# Recognizing a Helix-and-Loop Surface on RuvC: A Minibinder Case Study

The target was the crossover junction endodeoxyribonuclease RuvC from a member of the Microgenomates group, possibly only one domain of it. RuvC enzymes cut Holliday junctions, the four-way DNA structures formed during recombination. Every structure and every binding effect described here was computed; none was measured.

Target sequence: MTRVLSIDPGTHRIGWGVVDGTSSRCNLVGYGCIEFPKGTEKSQYLLKLQAEIESLIFKYHPNKIGIEALFVQKNLKTVTSVAEARGVILYTFAKHDLVWTELSPNTIKSVVAGAGNAGKNEVQRMVGLLLHIDTKKLLDDTTDALAIALAVQAIKL

Starting binder, 84 residues: MSAREKFREKLMNSFRAIAAEGRMPDASAEELVEDPSLHFVARNRAVALGIDPDDPENAEFIEEFLREVLREYVAERDERRRRQ

The predicted pose of the binder on its target:
């Protein structure tokens, strides 16, 4: 059995999910979102983020990590902020001797929804079907993190 | 497009994506069909189409389709290599 902790880093909200998987099934273990007030000072944000990720590691004891690969696009301001959060998250995983799988958005959608250009609704539908949950009440960041976890479970190669 | 063709197309897309990440074993179709992770992917695609993978008749159908799609994938991979 493989327990995946997945992280979807955003600018103010960081979604996370924990999914157990075997060769035949996935089972939801936990999910949530780490949120920071707008205007939170960067030093405080990074320190709290590290502490929150470490808390998830201690609570769930994952043996595999999933995170979405970062692709540099047109919005340099958003990319910089996400890259800083990713650096802290990956450092924290490294500190605890955890290895991680980085997956492109195209791969996540292709594996979870069967098409690399799948829309948000189709990804949400698949997350709900595979984990037996109603995703309509979940934050997008949380649903996206669960999709990453499902993709990692599907390609345990 | 028929349900059968949709299943094939979606599953083929998944294998191409896995291969693009460098995570598809460089093996024959017969070797790949033994990989539990690829069976897991096929079962998830079946669930997406409303097919109960635990029904024995559906399980047989899913396994047959996995073999067909893997042969198609390997043929596509090998043809690409010959043109390089």
């Amino acid at each position: 059995m493989t327990r995946v902790l997945s992280i979807d880093p955003g600018t103010h909200r960081i979604g996370w999910g924990v999914v157990d998987g075997t060769s035949s099934r996935c089972n939801l273990v936990g999910y949530g979102c780490i949120e920071f007030p707008k205007g939170t000072e960067k030093s405080q944000y990074l320190l709290k983020l590290q502490a929150e990720i470490e808390s998830l590691i201690f609570k769930y004891h994952p043996n595999k990590i999933g995170i979405e690969a970062l692709f540099v696009q047109k919005n340099l301001k958003t990319v910089t902020s996400v890259a800083e959060a990713r650096g802290v998250i990956l450092y924290t995983f490294a500190k605890h001797d955890l290895v991680w799988t980085e997956l492109s958005p195209n791969t996540i959608k292709s594996v979870v929804a069967g098409a690399g250009n799948a829309g948000k609704n189709e990804v949400q539908r698949m997350v709900g079907l595979l984990l037996h949950i109603d995703t309509k009440k979940l934050l997008d960041d949380t649903t996206d993190a669960l999709a990453i976890a499902l993709a990692v479970q599907a390609i345990k190669l | 497009m028929s349900a059968r063709e949709k299943f094939r197309e979606k599953l083929m897309n998944s294998f191409r994506a896995i291969a693009a990440e460098g995570r598809m074993p460089d093996a024959s179709a017969e070797e790949l069909v033994e990989d539990p992770s690829l069976h897991f992917v096929a079962r998830n695609r079946a669930v997406a189409l409303g097919i109960d993978p635990d029904d024995p008749e559906n399980a047989e159908f899913i396994e047959e389709f996995l073999r067909e799609v893997l042969r198609e994938y390997v043929a596509e991979r090998d043809e690409r290599r010959r043109r390089q």

The site on the target combined several kinds of surface. Helices supplied T107, S110, V111, V112, L130, Q153 and A154; strands supplied R25 and C26; loops supplied S23, S24, G114 and I155. Greasy patches thus lay beside exposed backbone and a positive charge.

The binder met this surface mainly with two helices. On helix 1, N13 and S14 hydrogen-bonded to the target's backbone at G114 and S110, E21 bonded to S104 and T107, and I18 lay against V111 and I155. On helix 3, F40 covered a broad patch from S23 to A154, R45 reached the backbone of V111, V112 and A113, and N44 and V47 met L130. Each mutant below was compared with the incumbent, the best design up to that point.

## 1. A17V and F40R

Two mutations were made together in the starting design. A17, on helix 1, sat against the target's T107. F40, on helix 3, contacted S23, S24, R25, C26, Q153 and A154. The pair enlarged a small side chain and replaced an aromatic ring with a positive charge.

The double mutant showed a predicted loss, and the starting design remained the incumbent. Neither new residue could be placed reliably. Arginine's charge near the target's R25 may have been unfavorable, but the two mutations were not separated, so neither can be blamed.

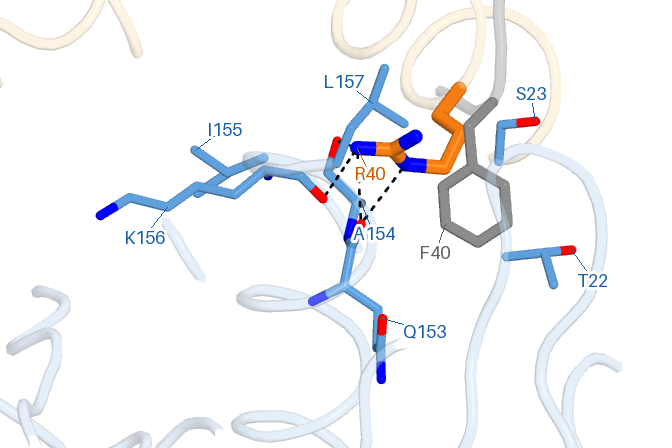
Close-up of F40R, with the old side chain in gray, the new one in orange and target residues, including S23, Q153 and A154, in blue. Dashes in these pictures mark polar contacts in a single prediction; some don't hold up in repeat predictions, and the text doesn't count them.

## 2. R45V

R45, on helix 3, hydrogen-bonded through its side chain to the backbone of the target's V111, V112 and A113, and also lay against A113 and G114. Valine is shorter, uncharged and unable to form such bonds.

Predicted binding was essentially unchanged, and the incumbent stayed. V45 made only slight contact with G114. Elsewhere, V47 gained contact with M126 while F40 lost R25. The arginine's hydrogen bonds were apparently worth little overall in this prediction, numerous as they looked.

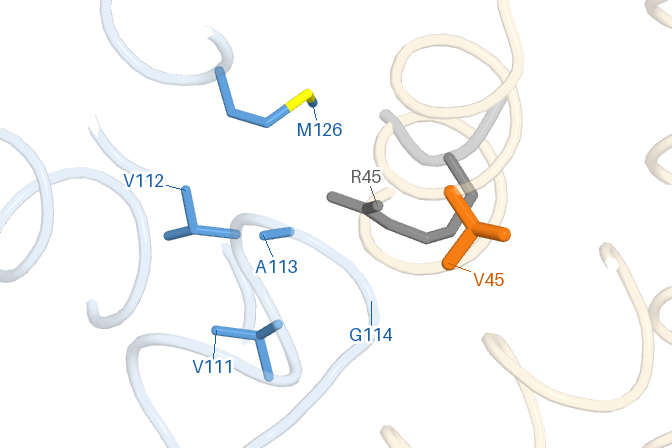
Close-up of R45V beside target residues V111, V112, A113, G114 and M126.

## 3. R43Y

R43, on helix 3, made only slight contact with the target's S24. The mutation exchanged a long, positively charged side chain for a bulky aromatic one.

The predicted effect was negative, so the incumbent was kept. No dependable placement emerged for Y43. The slight contact made by the original arginine does not explain the loss.

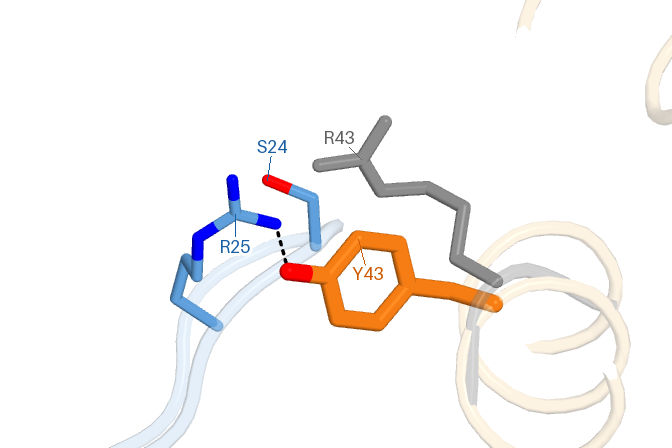
Close-up of R43Y beside target residues S24 and R25.

## 4. S14Y

S14, on helix 1, used its small side chain to hydrogen-bond to the backbone of the target's S110. Tyrosine keeps a hydroxyl group but places it at the end of a large ring.

This mutation was predicted to be harmful, and the incumbent did not change. The model gave no reliable position for Y14. Its bulk was probably hard to fit where serine had met the backbone closely.

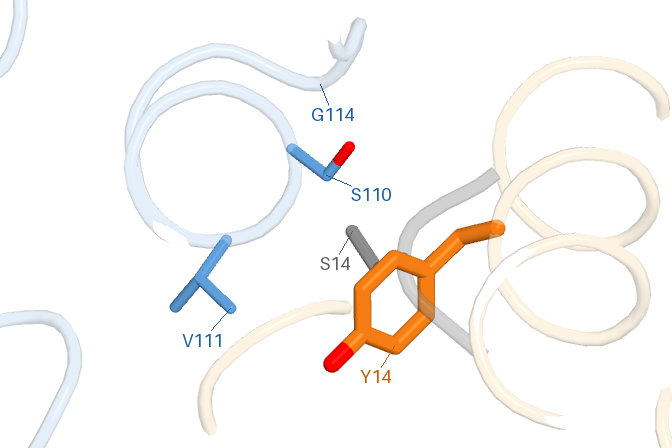
Close-up of S14Y beside target residues S110, V111 and G114.

## 5. F40I

This mutation took F40 alone, replacing its aromatic ring with a smaller, branched hydrophobic side chain. In the incumbent, F40 still spanned S23, S24, R25, C26, Q153 and A154 on the target.

The change was predicted to be harmless, giving neither a gain nor a loss, and the incumbent was retained. I40 kept contact with S23 and A154 only, while R23 of the binder newly met the target's L103. The ring's wider coverage seemed to add little to predicted binding.

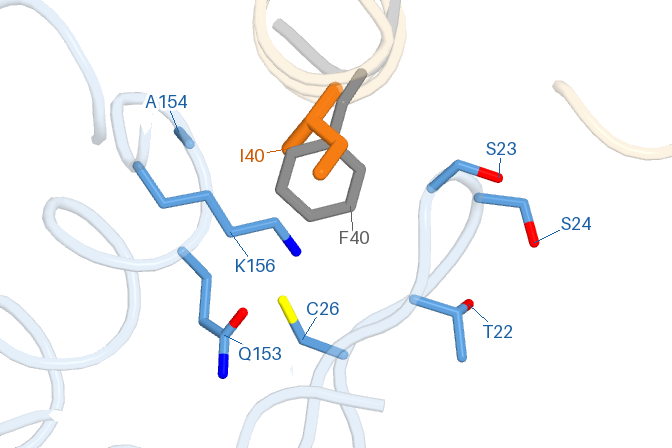
Close-up of F40I beside target residues including S23, S24, C26, Q153 and A154.

## 6. E21I

E21, near the end of helix 1, hydrogen-bonded to the target's S104, at both backbone and side chain, and to the side chain of T107, which it also packed against. Isoleucine is hydrophobic and cannot make these side-chain bonds.

Predicted binding was reduced, leaving the incumbent in place. I21 had no well-defined position in the model. Losing a polar partner for S104 and T107 is the likely reason.

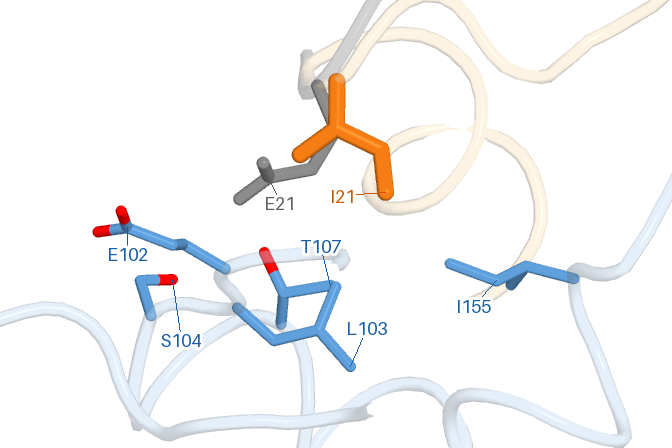
Close-up of E21I beside target residues E102, L103, S104, T107 and I155.

## 7. S37H

S37, on helix 3, touched the target's L157 with a small polar side chain. Histidine put a larger, polar aromatic ring in its place.

The result was a predicted gain, and the S37H mutant became the incumbent. H37 contacted A154, I155 and K156 instead of L157. P36 of the binder gained S23, whereas I18 lost I155 and F40 lost S24. The larger ring probably helped by covering more of the target's surface.

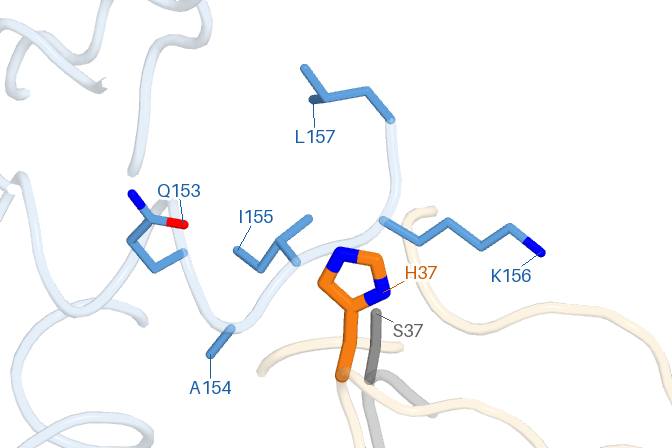
Close-up of S37H beside target residues Q153, A154, I155, K156 and L157.

## 8. I18M

In the new incumbent, I18 on helix 1 lay against the target's V111. Methionine is also hydrophobic, but its side chain is longer, unbranched and more flexible.

The mutation brought a large predicted loss, and the S37H design remained the incumbent. M18 could not be positioned with confidence. Since hydrophobic character was preserved, the difference in shape is the more likely cause.

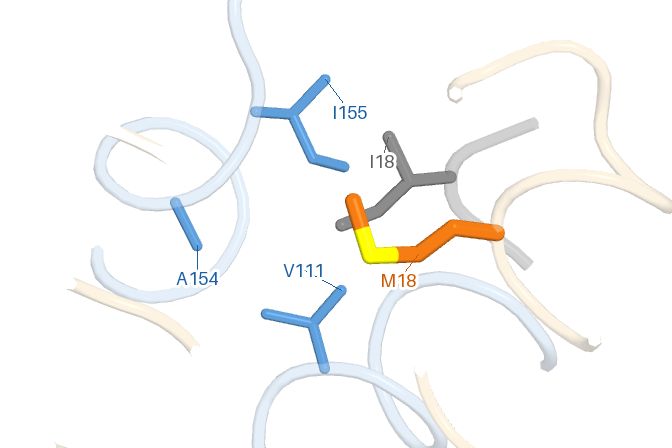
Close-up of I18M beside target residues V111, A154 and I155.

## 9. F40P

F40 now contacted R25, C26, Q153 and A154 on the target. The mutation placed proline within helix 3, where its ring restricts the backbone and removes a hydrogen-bonding group that helices normally use.

Predicted binding was greatly reduced, and the incumbent stood. P40 had no reliable placement. Damage to the helix is a more plausible reason than the lost aromatic contact, because F40I had been tolerated in the earlier background.

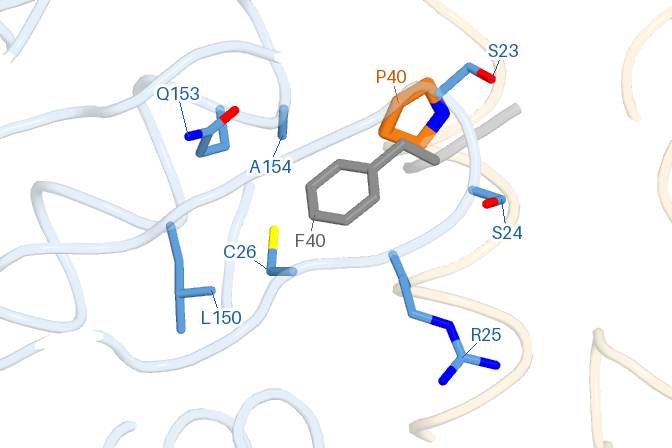
Close-up of F40P beside target residues including R25, C26, Q153 and A154.

## 10. D54A

D54, in a binder loop, formed a salt bridge with the target's R25. Alanine removed the negative charge and most of the side chain.

The predicted effect was negative, and the incumbent was unchanged. A54 was not modelled in a dependable position at the interface. Loss of the favorable charge pairing is the simplest explanation.

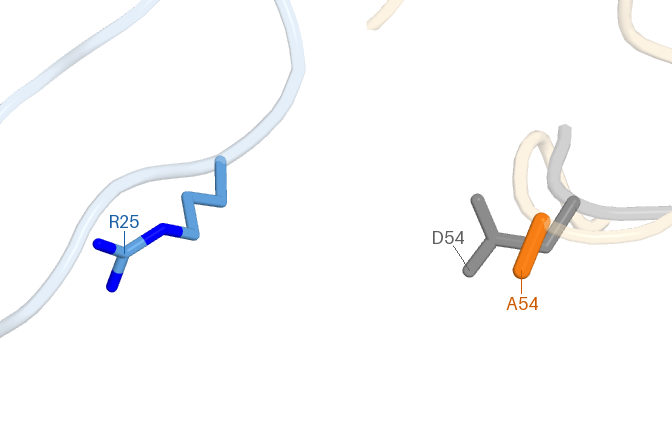
Close-up of D54A beside target residue R25.

## 11. N44I

N44, on helix 3, met the hydrophobic side chain of the target's L130 with a polar amide. The mutation substituted a branched hydrophobic side chain.

A large predicted gain followed, and the mutant carrying S37H and N44I became the incumbent. I44 kept L130 and added V112. A hydrophobic side chain probably suited these two greasy residues better than asparagine did.

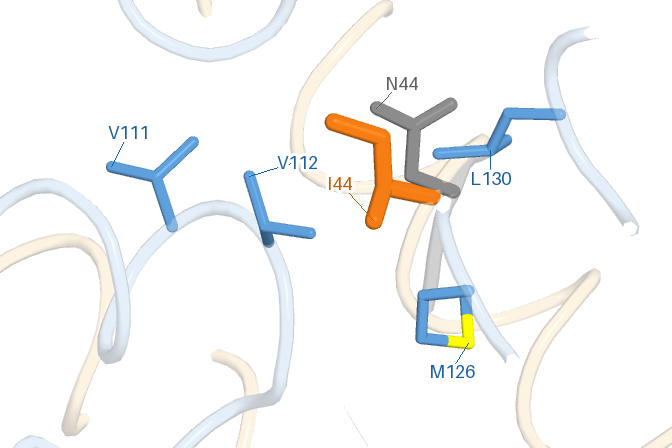
Close-up of N44I beside target residues V111, V112, M126 and L130.

## 12. K10H

K10, on helix 1, rested against the target's G114. Histidine shortened the side chain and replaced its flexible, charged end with a ring.

Predicted binding was about the same, so the incumbent was not replaced. H10 still met G114, and A17 gained contact with T107. Preserving the G114 contact may be why the swap cost nothing.

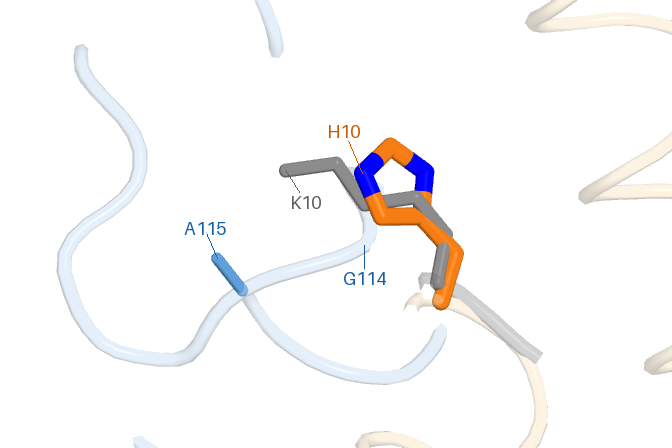
Close-up of K10H beside target residues G114 and A115.

## 13. S14D

S14 still hydrogen-bonded to the backbone of the target's S110. Aspartate is somewhat larger than serine and brings a negative charge.

The mutation was predicted to be severely harmful, and the incumbent held. D14 made only marginal contact with S110. Nearby, K10 lost G114, N13 lost its bond to the G114 backbone, and E21 lost its bond to the S104 backbone. A larger side chain had also failed here as tyrosine, so limited space is a reasonable inference, with aspartate's charge perhaps adding to the problem.

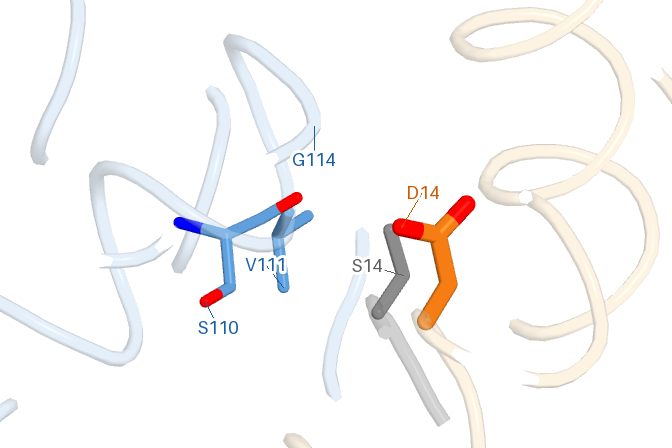
Close-up of S14D beside target residues S110, V111 and G114.

## 14. R23V and R45H

Two mutations were combined. R23, in the loop after helix 1, lay against the target's I155. R45, on helix 3, bonded to the backbone of V111, V112 and A113 and contacted A113 and G114. The first mutation put a hydrophobic residue beside I155; the second replaced a long, charged side chain with a shorter aromatic one.

Together they gave a large predicted gain, and this mutant became the incumbent, now with S37H, N44I, R23V and R45H. V23 kept I155. H45 bonded to the backbone of S110 and V111 and packed against V111. A17 gained a backbone hydrogen bond to T107 along with packing there, and I44 added V111. Valine's match to hydrophobic I155 may have contributed, but the mutations were not tested separately, so the credit cannot be divided.

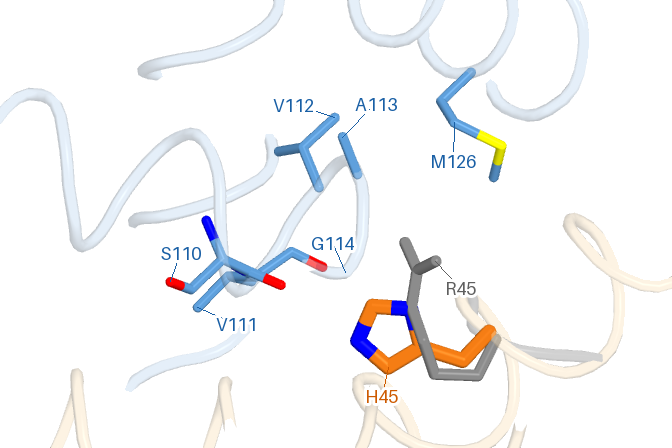
Close-up of R45H beside target residues S110, V111, V112, A113, G114 and M126.

## 15. A17P

A17, on helix 1, now hydrogen-bonded to the target's T107 through its own backbone and packed against the same residue. Proline put a rigid ring at this position.

The outcome was a large predicted loss, and the incumbent remained. P17 could not be placed reliably. Proline probably disturbed the helix that presented this contact.

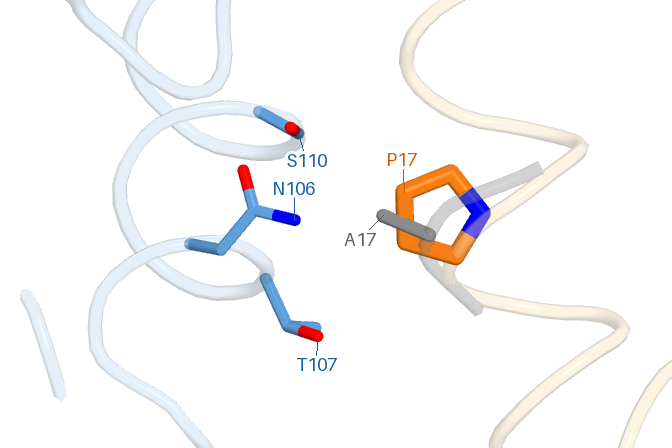
Close-up of A17P beside target residues N106, T107 and S110.

## 16. F40A

F40 contacted S24, C26, Q153 and A154 in this incumbent. Alanine removed nearly all of that side chain while remaining compatible with a helix.

Predicted binding did not change appreciably, and the incumbent was kept. A40 touched only S23. I18 gained I155, but V23 lost it, and H45 lost its bond to the V111 backbone. As with F40I, the large ring seemed dispensable.

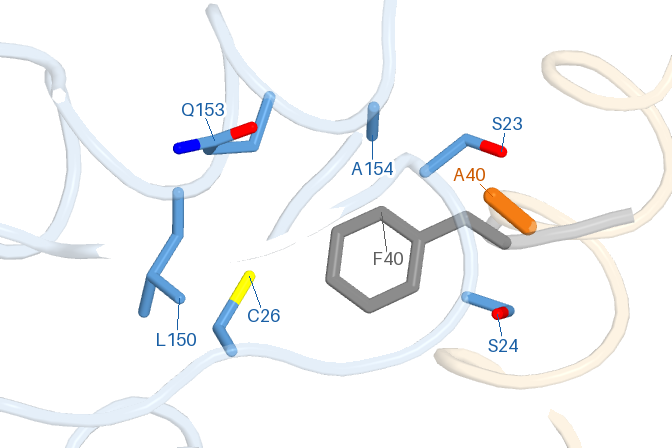
Close-up of F40A beside target residues including S23, S24, C26, Q153 and A154.

## 17. I18N

I18 again lay against the target's V111. Asparagine replaced its branched hydrophobic side chain with a polar amide.

Predicted binding fell sharply, and the incumbent was not displaced. N18 hydrogen-bonded to S110, while E21 gained N106, F40 gained L150 and R43 gained R25. However, K10 lost G114, and N13 and S14 lost their backbone bonds to G114 and S110. A polar group was probably a poor substitute beside V111.

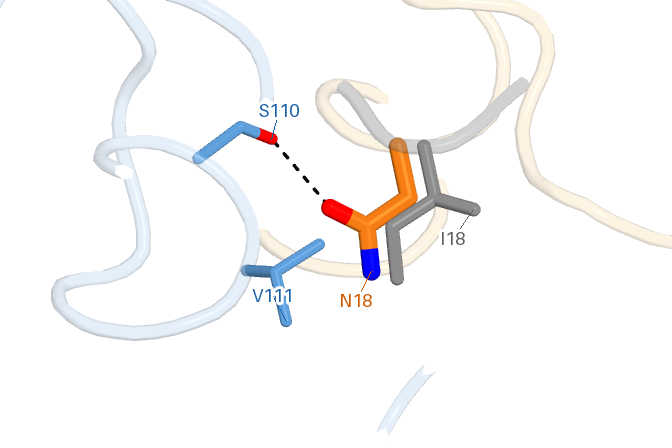
Close-up of I18N beside target residues S110 and V111, with the old binder laid onto the new pose.

## The best design

The best design overall was the mutant from trial 14, carrying R23V, S37H, N44I and R45H. Its predicted binding was far better than the starting design's, and its interface was modelled with confidence. Whether it binds in reality is unknown.

Final binder sequence: MSAREKFREKLMNSFRAIAAEGVMPDASAEELVEDPHLHFVARIHAVALGIDPDDPENAEFIEEFLREVLREYVAERDERRRRQ

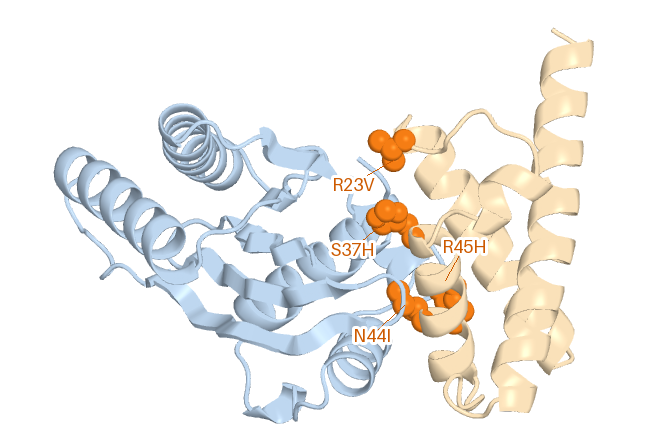
The whole final complex, with the target in pale blue, the binder in pale orange and the side chains that differ from the start as orange spheres.

## What this target wants from a binder

The predictions favor hydrophobic side chains facing the target's V111, V112 and L130. Isoleucine at binder position 44 gave a clear example, and isoleucine at 18 appeared to need its shape as well as its greasiness, since both methionine and asparagine failed there.

Polar contacts mattered where they were specific. The predictions favor keeping small, neutral serine at 14 for the S110 backbone, glutamate at 21 for S104 and T107, and aspartate at 54 for R25. Histidine at 37 suited the surface around A154, I155 and K156.

Other positions were more permissive or less certain. At 40, isoleucine and alanine did as well as phenylalanine; at 10, histidine matched lysine. Valine at 23 and histidine at 45 are favored as a pair, with their separate contributions unresolved. Arginine at 43 is preferred over tyrosine, for reasons the contacts leave unclear.

What to avoid is proline within the contacting helices, as at 17 and 40, and bulk or negative charge at 14. Valine at 17 and arginine at 40 remain doubtful, having been tested only together. A broader lesson is that counting contacts can mislead: some extensive ones proved expendable in the predictions, while a single well-matched side chain could matter greatly.